# Mutating a nanobody against an Enterococcus protein

The target is an Fe-containing alcohol dehydrogenase-like C-terminal domain-containing protein from Enterococcus.

Target sequence: MKSSLSQSPKKEHYLGKTFIIEQNNTAKERFLSNNIEFILHLATIYLVKEEQTTVTDRLIEALIRDLMDTTLKVSIDQINQLEPTSILNTISHPDYSWNAMNLQDYSSLQKMSSELSYSFNISKTAALSIVWPNWARMVYCKHVERFVLFAKNILSVDSQRGDKEAALMGIHEVEAFFQTLHLPTTLEDLGITSTDTAFDDLAKKNTNSDIYTLLKYL

Starting nanobody, numbered sequentially along the chain: QVQLVESGGGMVQPGGSLRLSCAASGFIFKHSIMSWVRRAPGKGPEWVSDIYANGSETWYADSVKGRFTISRDNAKNTLYLQMNSLKPEDTALYYCARHGGKLLGNGEHWGQGTQVTVSS

This is the structural model for those sequences.
């Protein structure tokens, strides 16, 4: 019989501690973290790759929608299923393999996320939830049609007011997804301000880089 | 409970200016896209302007572009609409609204509105 207290708290710890979801090691926490990282892997490639077929797009859209829905339902204990049930294995698709690291915008996202994770001692998932929306706002102008399609087909965004607004509303919906999962979307959510020495150290280290530009908006 | 309280309406002559405010509570204001919507006498609602959560982007209906400026102060949980060069056609009840997110099922919320009347 379990005690009245959980043995593996689900909360990420901020400020002065390593924020590693894996340290809590519950099956639920591992499932949520893996799903979030896989969602962002698929979404990022969808958004920045230049060559796609209509069939591939429809498959990826369905997979992302299912992953997001399942992740939300598991997060509030609406369902207890922790195994993929109807998700196609798109990782074997050549366009969506982990070899996608050759895409420049994908590589810059991963680099920025790693730098944030190391500099503030936070989990990879928490670093991604902060970086991804701001990375998306930095790059969407290069991929406007893809961001609009993503917003409309995955996130059900209304596009009556033009492509730029639709793209930005789609990014906002992903940010809201993180917020609902209790993930940080700003450094302020972690209690980190522009006067924090870790922030200053990172800014000095990365002057004239994408990370420096990103820091202005975190 | 979400609350949006508009203020700053009133009577003004054509060509005049007003500044509307909206005090927000019951939700995390800085995470929300905010809007102004107006309802003229005998007409349905008309979208006026949107502002992104961090304030970095704004959008306007064609009928108000160049005359109206939306802004926000996330530290004070307050939304603003600066209305310049007002015309009789701007006469309406002006509502502050929070955008509803489709993914999370959050409904759109409106305030009670503040009346703007533009007449000689």
């Amino acid at each position: 019989m379990k005690s009245s207290l959980s043995q593996s708290p689900k909360k990420e710890h901020y400020l002065g501690k390593t924020f590693i979801i894996e340290q809590n090691n519950t099956a639920k926490e591992r499932f949520l973290s893996n799903n979030i990282e896989f969602i962002l892997h698929l979404a990022t490639i969808y958004l920045v790759k230049e060559e796609q077929t209509t069939v591939t797009d429809r498959l990826i859209e369905a997979l992302i929608r299912d992953l997001m829905d399942t992740t939300l339902k598991v997060s509030i204990d609406q369902i207890n299923q922790l195994e993929p049930t109807s998700i196609l294995n798109t990782i074997s698709h050549p366009d969506y393999s982990w070899n996608a690291m050759n895409l420049q915008d994908y590589s810059s996202l991963q680099k920025m996320s790693s730098e944030l994770s190391y500099s503030f001692n936070i989990s990879k998932t928490a670093a991604l939830s902060i970086v991804w929306p701001n990375w998306a706002r930095m790059v969407y102008c290069k991929h406007v049609e893809r961001f609009v399609l993503f917003a409309k087909n995955i996130l059900s965004v209304d596009s009556q007011r033009g492509d730029k607004e639709a793209a930005l509303m789609g990014i906002h919906e992903v940010e809201a997804f993180f917020q609902t999962l209790h993930l940080p979307t700003t450094l302020e959510d972690l209690g980190i301000t522009s006067t924090d020495t870790a922030f200053d150290d990172l800014a000095k280290k990365n002057t004239n880089s994408d990370i420096y530009t990103l820091l202005k908006y975190l | 409970q979400v609350q949006l309280v508009e203020s700053g309406g009133g009577m003004v002559q054509p060509g005049g200016s007003l500044r509307l405010s909206c005090a927000a509570s019951g939700f995390i204001f800085k995470h929300s896209i905010m809007s102004w919507v107006r309802r003229a006498p005998g007409k349905g609602p008309e979208w006026v302007s949107d502002i992104y959560a961090n304030g970095s982007e704004t959008w306007y209906a064609d009928s108000v572009k160049g005359r109206f400026t939306i802004s926000r102060d996330n530290a004070k949980n307050t939304l603003y609409l600066q209305m310049n060069s007002l015309k009789p056609e701007d006469t309406a009840l002006y509502y502050c609204a929070r955008h509803g997110g489709k993914l999370l099922g959050n409904g759109e919320h409106w305030g009670q509105g503040t009346q703007v009347t533009v007449s000689s």

Every structure and binding effect described here is computed, and none is measured.

1. The mutation E57L, in the binder's CDR2, is computed to be strongly unfavorable. Glu57 forms a salt bridge with target Lys164 and rests against target Leu168. Leucine could supply a nonpolar contact but cannot pair with a charge, and the variant has no reliably predicted binding mode. The starting design remains the current lead.

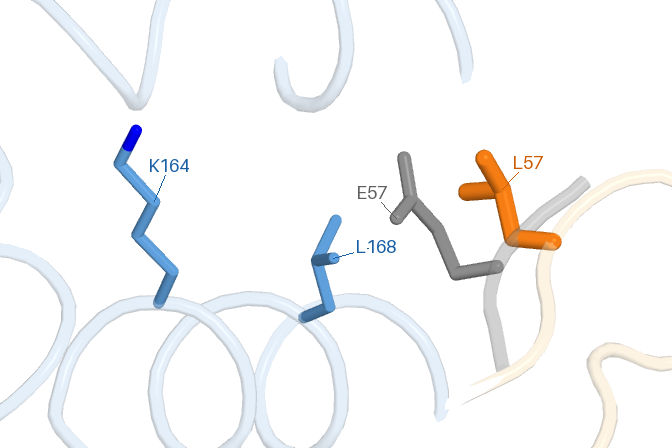
E57L beside target Lys164 and Leu168, with the old side chain in gray, the new one in orange and target residues in blue. These views use one predicted model apiece and draw its polar contacts as dashes; the text follows the consensus of the predictions, so the two can differ.

2. Together, H31Y in CDR1 and W59K in CDR2 are computed to be highly unfavorable. Binder His31 touches target Gln179 and makes a backbone hydrogen bond to target His172, while binder Trp59 lies against target Glu165 and Leu168. The pair enlarges one ring and replaces the other with a flexible, charged chain. No dependable complex emerges, and the two effects cannot be separated.

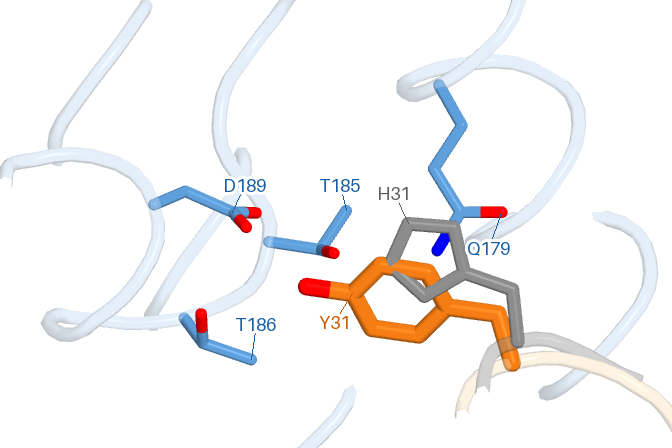
H31Y laid onto the earlier design's pose, with target Gln179, Thr185, Thr186 and Asp189.

3. Combining I33T in CDR1 with Y52Q in CDR2 is computed to be very unfavorable. Binder Ile33 sits against target Met169 and His172. Binder Tyr52 contacts target Arg137, Leu168 and His172, and hydrogen bonds to Arg137 and the Leu168 backbone. Both replacements are smaller and more polar, so lost nonpolar surface may explain why the variant cannot be placed with confidence.

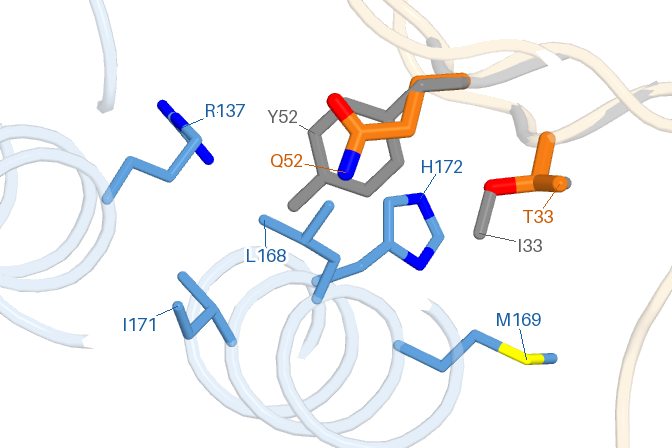
Y52Q and I33T laid onto the earlier design's pose, with target Arg137, Leu168, Met169, Ile171 and His172.

4. The CDR2 pair E57Y and W59H is computed to be strongly unfavorable. Tyrosine removes the charge that pairs with target Lys164, and histidine offers target Glu165 and Leu168 a much smaller ring than tryptophan does. Either loss could matter, but the predicted complex is too uncertain to show what the new residues do.

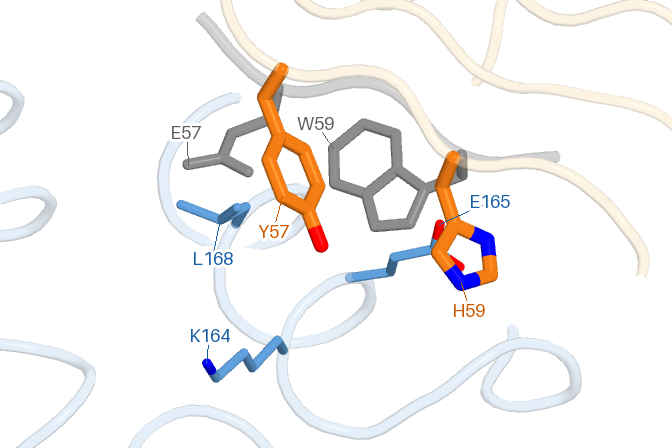
E57Y and W59H near target Lys164, Glu165 and Leu168.

5. On its own, D50A in CDR2 is computed to be unfavorable by a wide margin. Binder Asp50 forms a salt bridge with target Arg161 but also lies near the like charge of target Glu165. Alanine removes both attraction and repulsion, and leaves no trustworthy pose. This charged patch appears to need a polar partner.

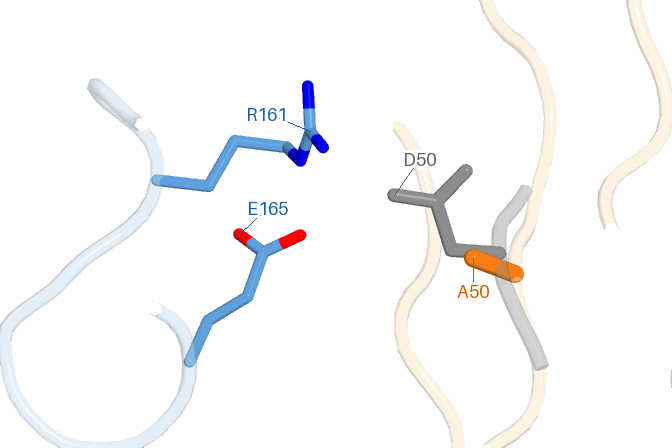
D50A with target Arg161 and Glu165.

6. W59L is computed to be unfavorable. Where the binder's tryptophan covers target Glu165 and Leu168, leucine touches Lys164 and Glu165, and the nanobody shifts. Binder Ser56 reaches target Tyr217, and binder Lys102 gains a backbone hydrogen bond to target Glu173. However, binder His31 loses its bond to target His172, and binder Tyr52 parts from target Arg137. The broad indole ring may therefore help set the orientation of the whole binder.

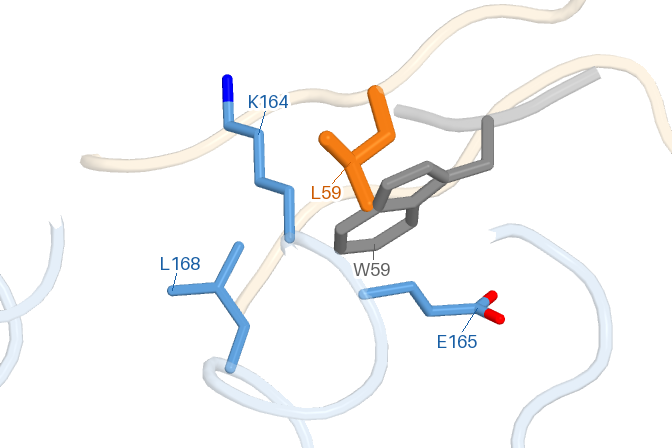
W59L beside target Lys164, Glu165 and Leu168.

7. Pairing I33N with K102T in CDR3 is computed to be highly unfavorable. Asparagine puts a polar amide where binder Ile33 meets target Met169 and His172, and threonine shortens the side chain that touches target Ser156. The variant has no convincing docked arrangement. As in trial 3, polarity at position 33 is a possible cause, but a second mutation clouds the comparison.

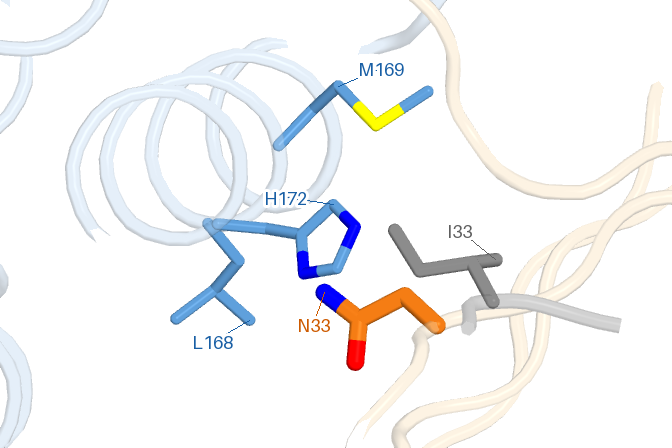
I33N with target Leu168, Met169 and His172.

8. I33Y and Y52R are jointly computed to be strongly unfavorable. Tyrosine adds bulk beside target Met169 and His172, while arginine brings a positive charge to the binder position that hydrogen bonds to target Arg137. Crowding and repulsion are both plausible, although neither can be confirmed without a reliable model of the complex.

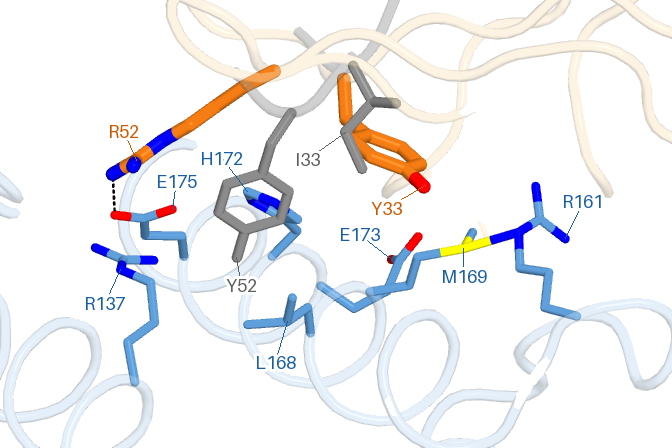
Y52R and I33Y among target residues including Arg137, Leu168, Met169 and His172.

9. The single mutation E57M is computed to be unfavorable. Methionine keeps the contact with target Leu168 but gives up the salt bridge to target Lys164, and binder Tyr52 loses its hydrogen bond to the Leu168 backbone. The penalty is smaller than for leucine, perhaps because an unbranched chain better mimics the shape of glutamate. Nonpolar contact alone seems unable to replace the charge pair.

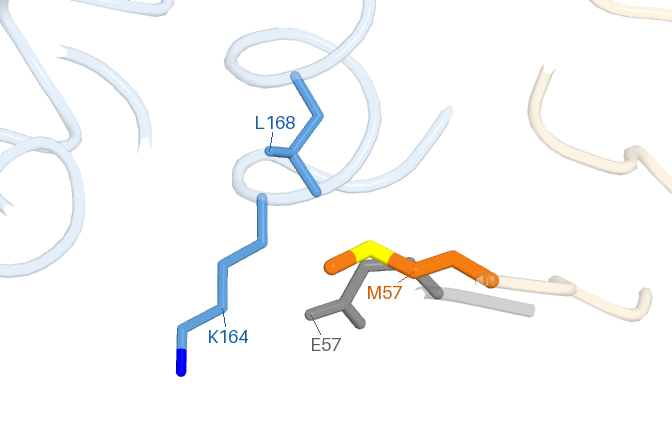
E57M next to target Lys164 and Leu168.

10. W59K, now accompanied by G101E in CDR3, is computed to be very unfavorable. Binder Gly101 only grazes target Glu173, and a glutamate here would add bulk and a like charge. Lysine again removes the ring that covers target Glu165 and Leu168. The binder's placement becomes uncertain, and either mutation could be responsible.

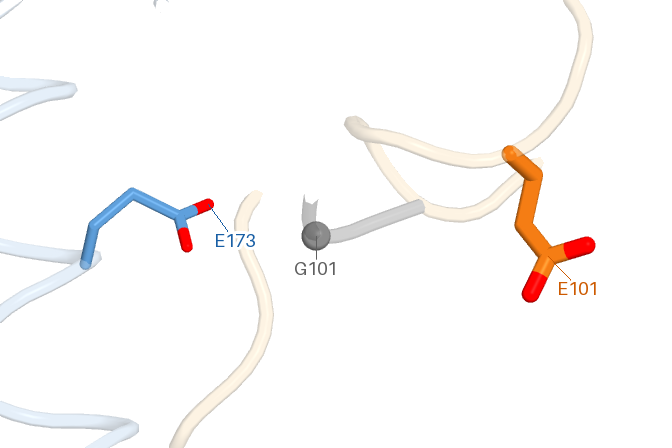
G101E laid onto the earlier design's pose, with target Glu173.

11. H31R in CDR1 and L103F in CDR3 are together computed to be favorable, and this variant becomes the current lead. Binder Arg31 keeps the backbone hydrogen bond to target His172 and the contact with Gln179, and its long, positive side chain adds a salt bridge to target Asp189. Binder Leu103 touches only target Met68, whereas Phe103 spreads across target Met68, Leu72, Leu155, Ala176 and Phe177 and makes a backbone hydrogen bond to Glu173. A broad aromatic ring is a natural match for such a nonpolar patch. Binder Lys102 also gains a hydrogen bond to the backbone of target Ile154 and a contact with Leu155, and binder Asp50 now touches target Glu165. Both mutations add plausible interactions, so neither can take sole credit.

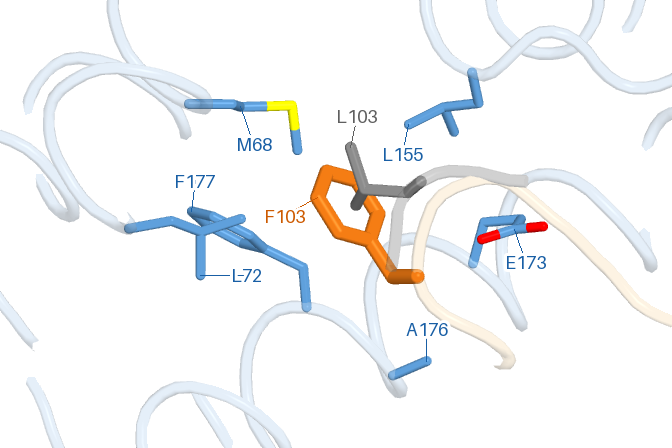
L103F with target Met68, Leu72, Leu155, Glu173, Ala176 and Phe177.

12. Added to the current lead, which now carries Arg31 and Phe103, W59Y is computed to be strongly unfavorable. Tyrosine would offer target Glu165 and Leu168 a smaller ring tipped with a hydroxyl, and no credible pose results. Aromatic character alone appears insufficient, which points to the particular size and shape of tryptophan. The contacts do not explain why leucine, in the starting design, costs less.

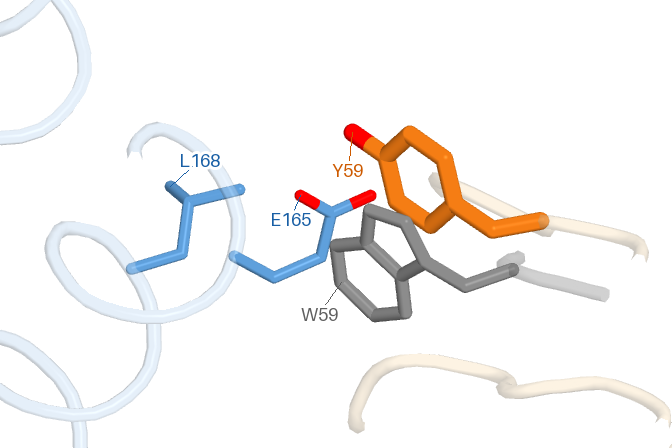
W59Y beside target Glu165 and Leu168.

13. The combination of D50N with L104F in CDR3 is computed to be roughly neutral, and the current lead is kept. Binder Asn50 loses the salt bridge to target Arg161 but replaces the like-charge pairing with target Glu165 by a hydrogen bond. In the current lead, binder Leu104 lies against target His172, Glu173 and Ala176, and phenylalanine retains only the first two. Read alongside D50A, this suggests that position 50 needs a polar interaction more than a charge, although the two mutations could be offsetting each other.

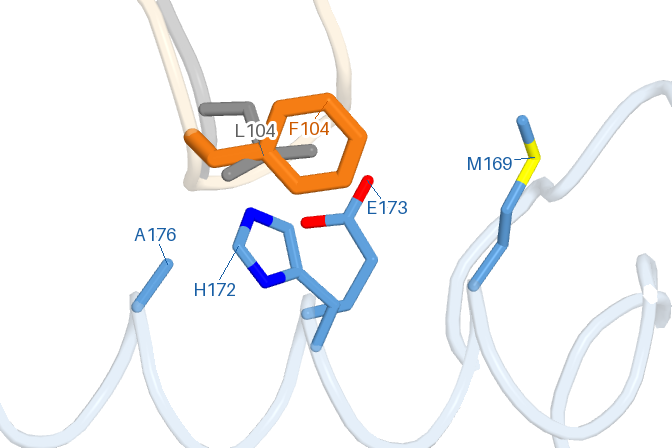
L104F near target Met169, His172, Glu173 and Ala176.

14. Y52H is computed to be unfavorable to a large degree. Histidine is aromatic and can form hydrogen bonds, but it is shorter than tyrosine. It probably cannot reproduce the bonds to target Arg137 and the Leu168 backbone while also covering His172. This remains an inference, since the variant's position on the target is unresolved.

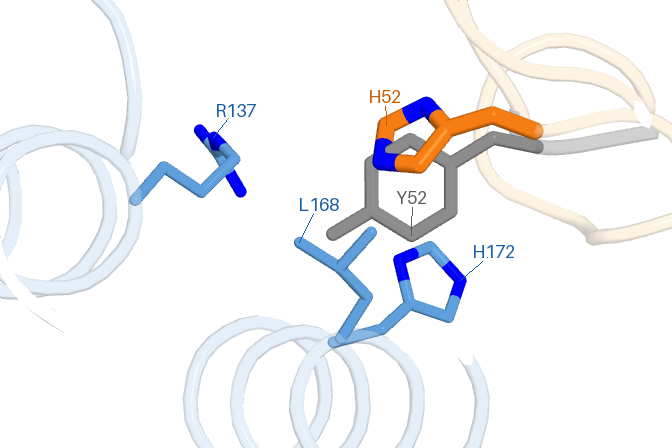
Y52H laid onto the earlier design's pose, with target Arg137, Leu168 and His172.

15. The mutation L104G is computed to be favorable and joins H31R and L103F in the current lead. Glycine gives up leucine's contacts with target His172, Glu173 and Ala176, but its backbone hydrogen bonds to target Thr180. The neighboring binder residue, Phe103, also settles against target Glu173. Since the large leucine and phenylalanine appear to fare about equally here, the gain may come from glycine's backbone freedom, which could let CDR3 fit the surface more closely.

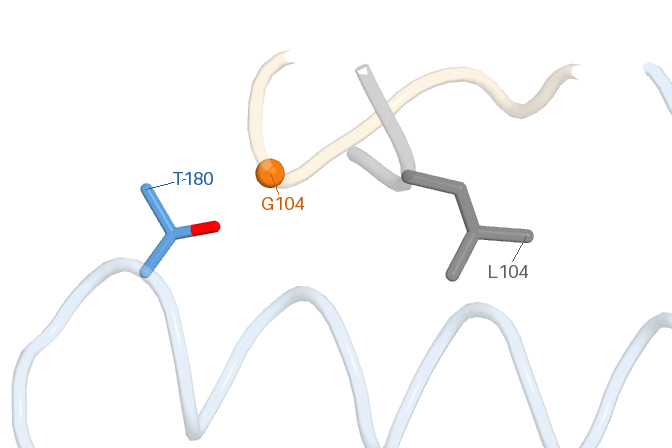
L104G with target Thr180, the old binder laid onto the new pose.

16. Y52F is computed to be unfavorable, so the current lead stands. Removing only the hydroxyl eliminates the hydrogen bonds to target Arg137 and the Leu168 backbone, and the ring now lies against target Glu165, Leu168 and Met169. Binder Glu57 loses its salt bridge to target Lys164, and binder Trp59 trades target Leu168 for Lys164. At target Glu173, binder Gly104 gains a backbone hydrogen bond while Phe103 loses its packing contact. The hydroxyl thus seems to hold CDR2 in register, and keeping the six-membered ring may explain why the penalty is milder than for histidine.

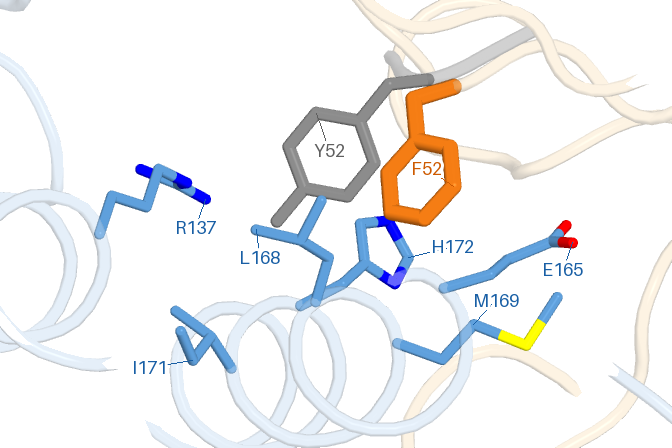
Y52F with target Arg137, Glu165, Leu168, Met169, Ile171 and His172.

The best design overall comes from trial 15 and carries H31R, L103F and L104G. It is computed to be far more favorable than the starting nanobody, and its interface is predicted with confidence.

Final sequence: QVQLVESGGGMVQPGGSLRLSCAASGFIFKRSIMSWVRRAPGKGPEWVSDIYANGSETWYADSVKGRFTISRDNAKNTLYLQMNSLKPEDTALYYCARHGGKFGGNGEHWGQGTQVTVSS

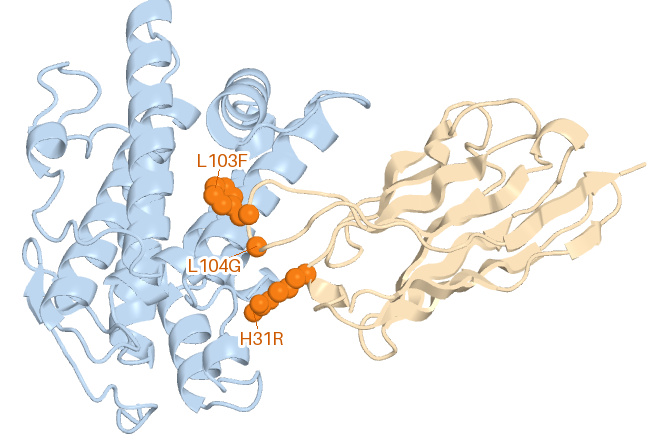
The whole final complex, with the target in pale blue, the binder in pale orange and the side chains that differ from the start as orange spheres.

Against this largely helical site, the predictions favor a binder that preserves its CDR2 chemistry. Tyr52 supplies both a ring and a hydroxyl for target Arg137 and Leu168, Glu57 supplies a negative charge for target Lys164, and Trp59 supplies a broad surface for target Glu165 and Leu168. Binder position 50 appears to need a polar group for target Arg161 or Glu165. Isoleucine is the safest choice at binder position 33, facing target Met169 and His172, although it is never mutated alone.

In the other loops, the predictions favor Arg31, which reaches target Asp189, together with Phe103, which covers the nonpolar patch around target Met68, Leu155 and Phe177. They also favor glycine over a bulky residue at binder position 104, where the backbone can bond to target Thr180. They weigh against shrinking Trp59, replacing Glu57 with a nonpolar residue, cutting Asp50 back to alanine, or exchanging Tyr52 even for a close aromatic relative.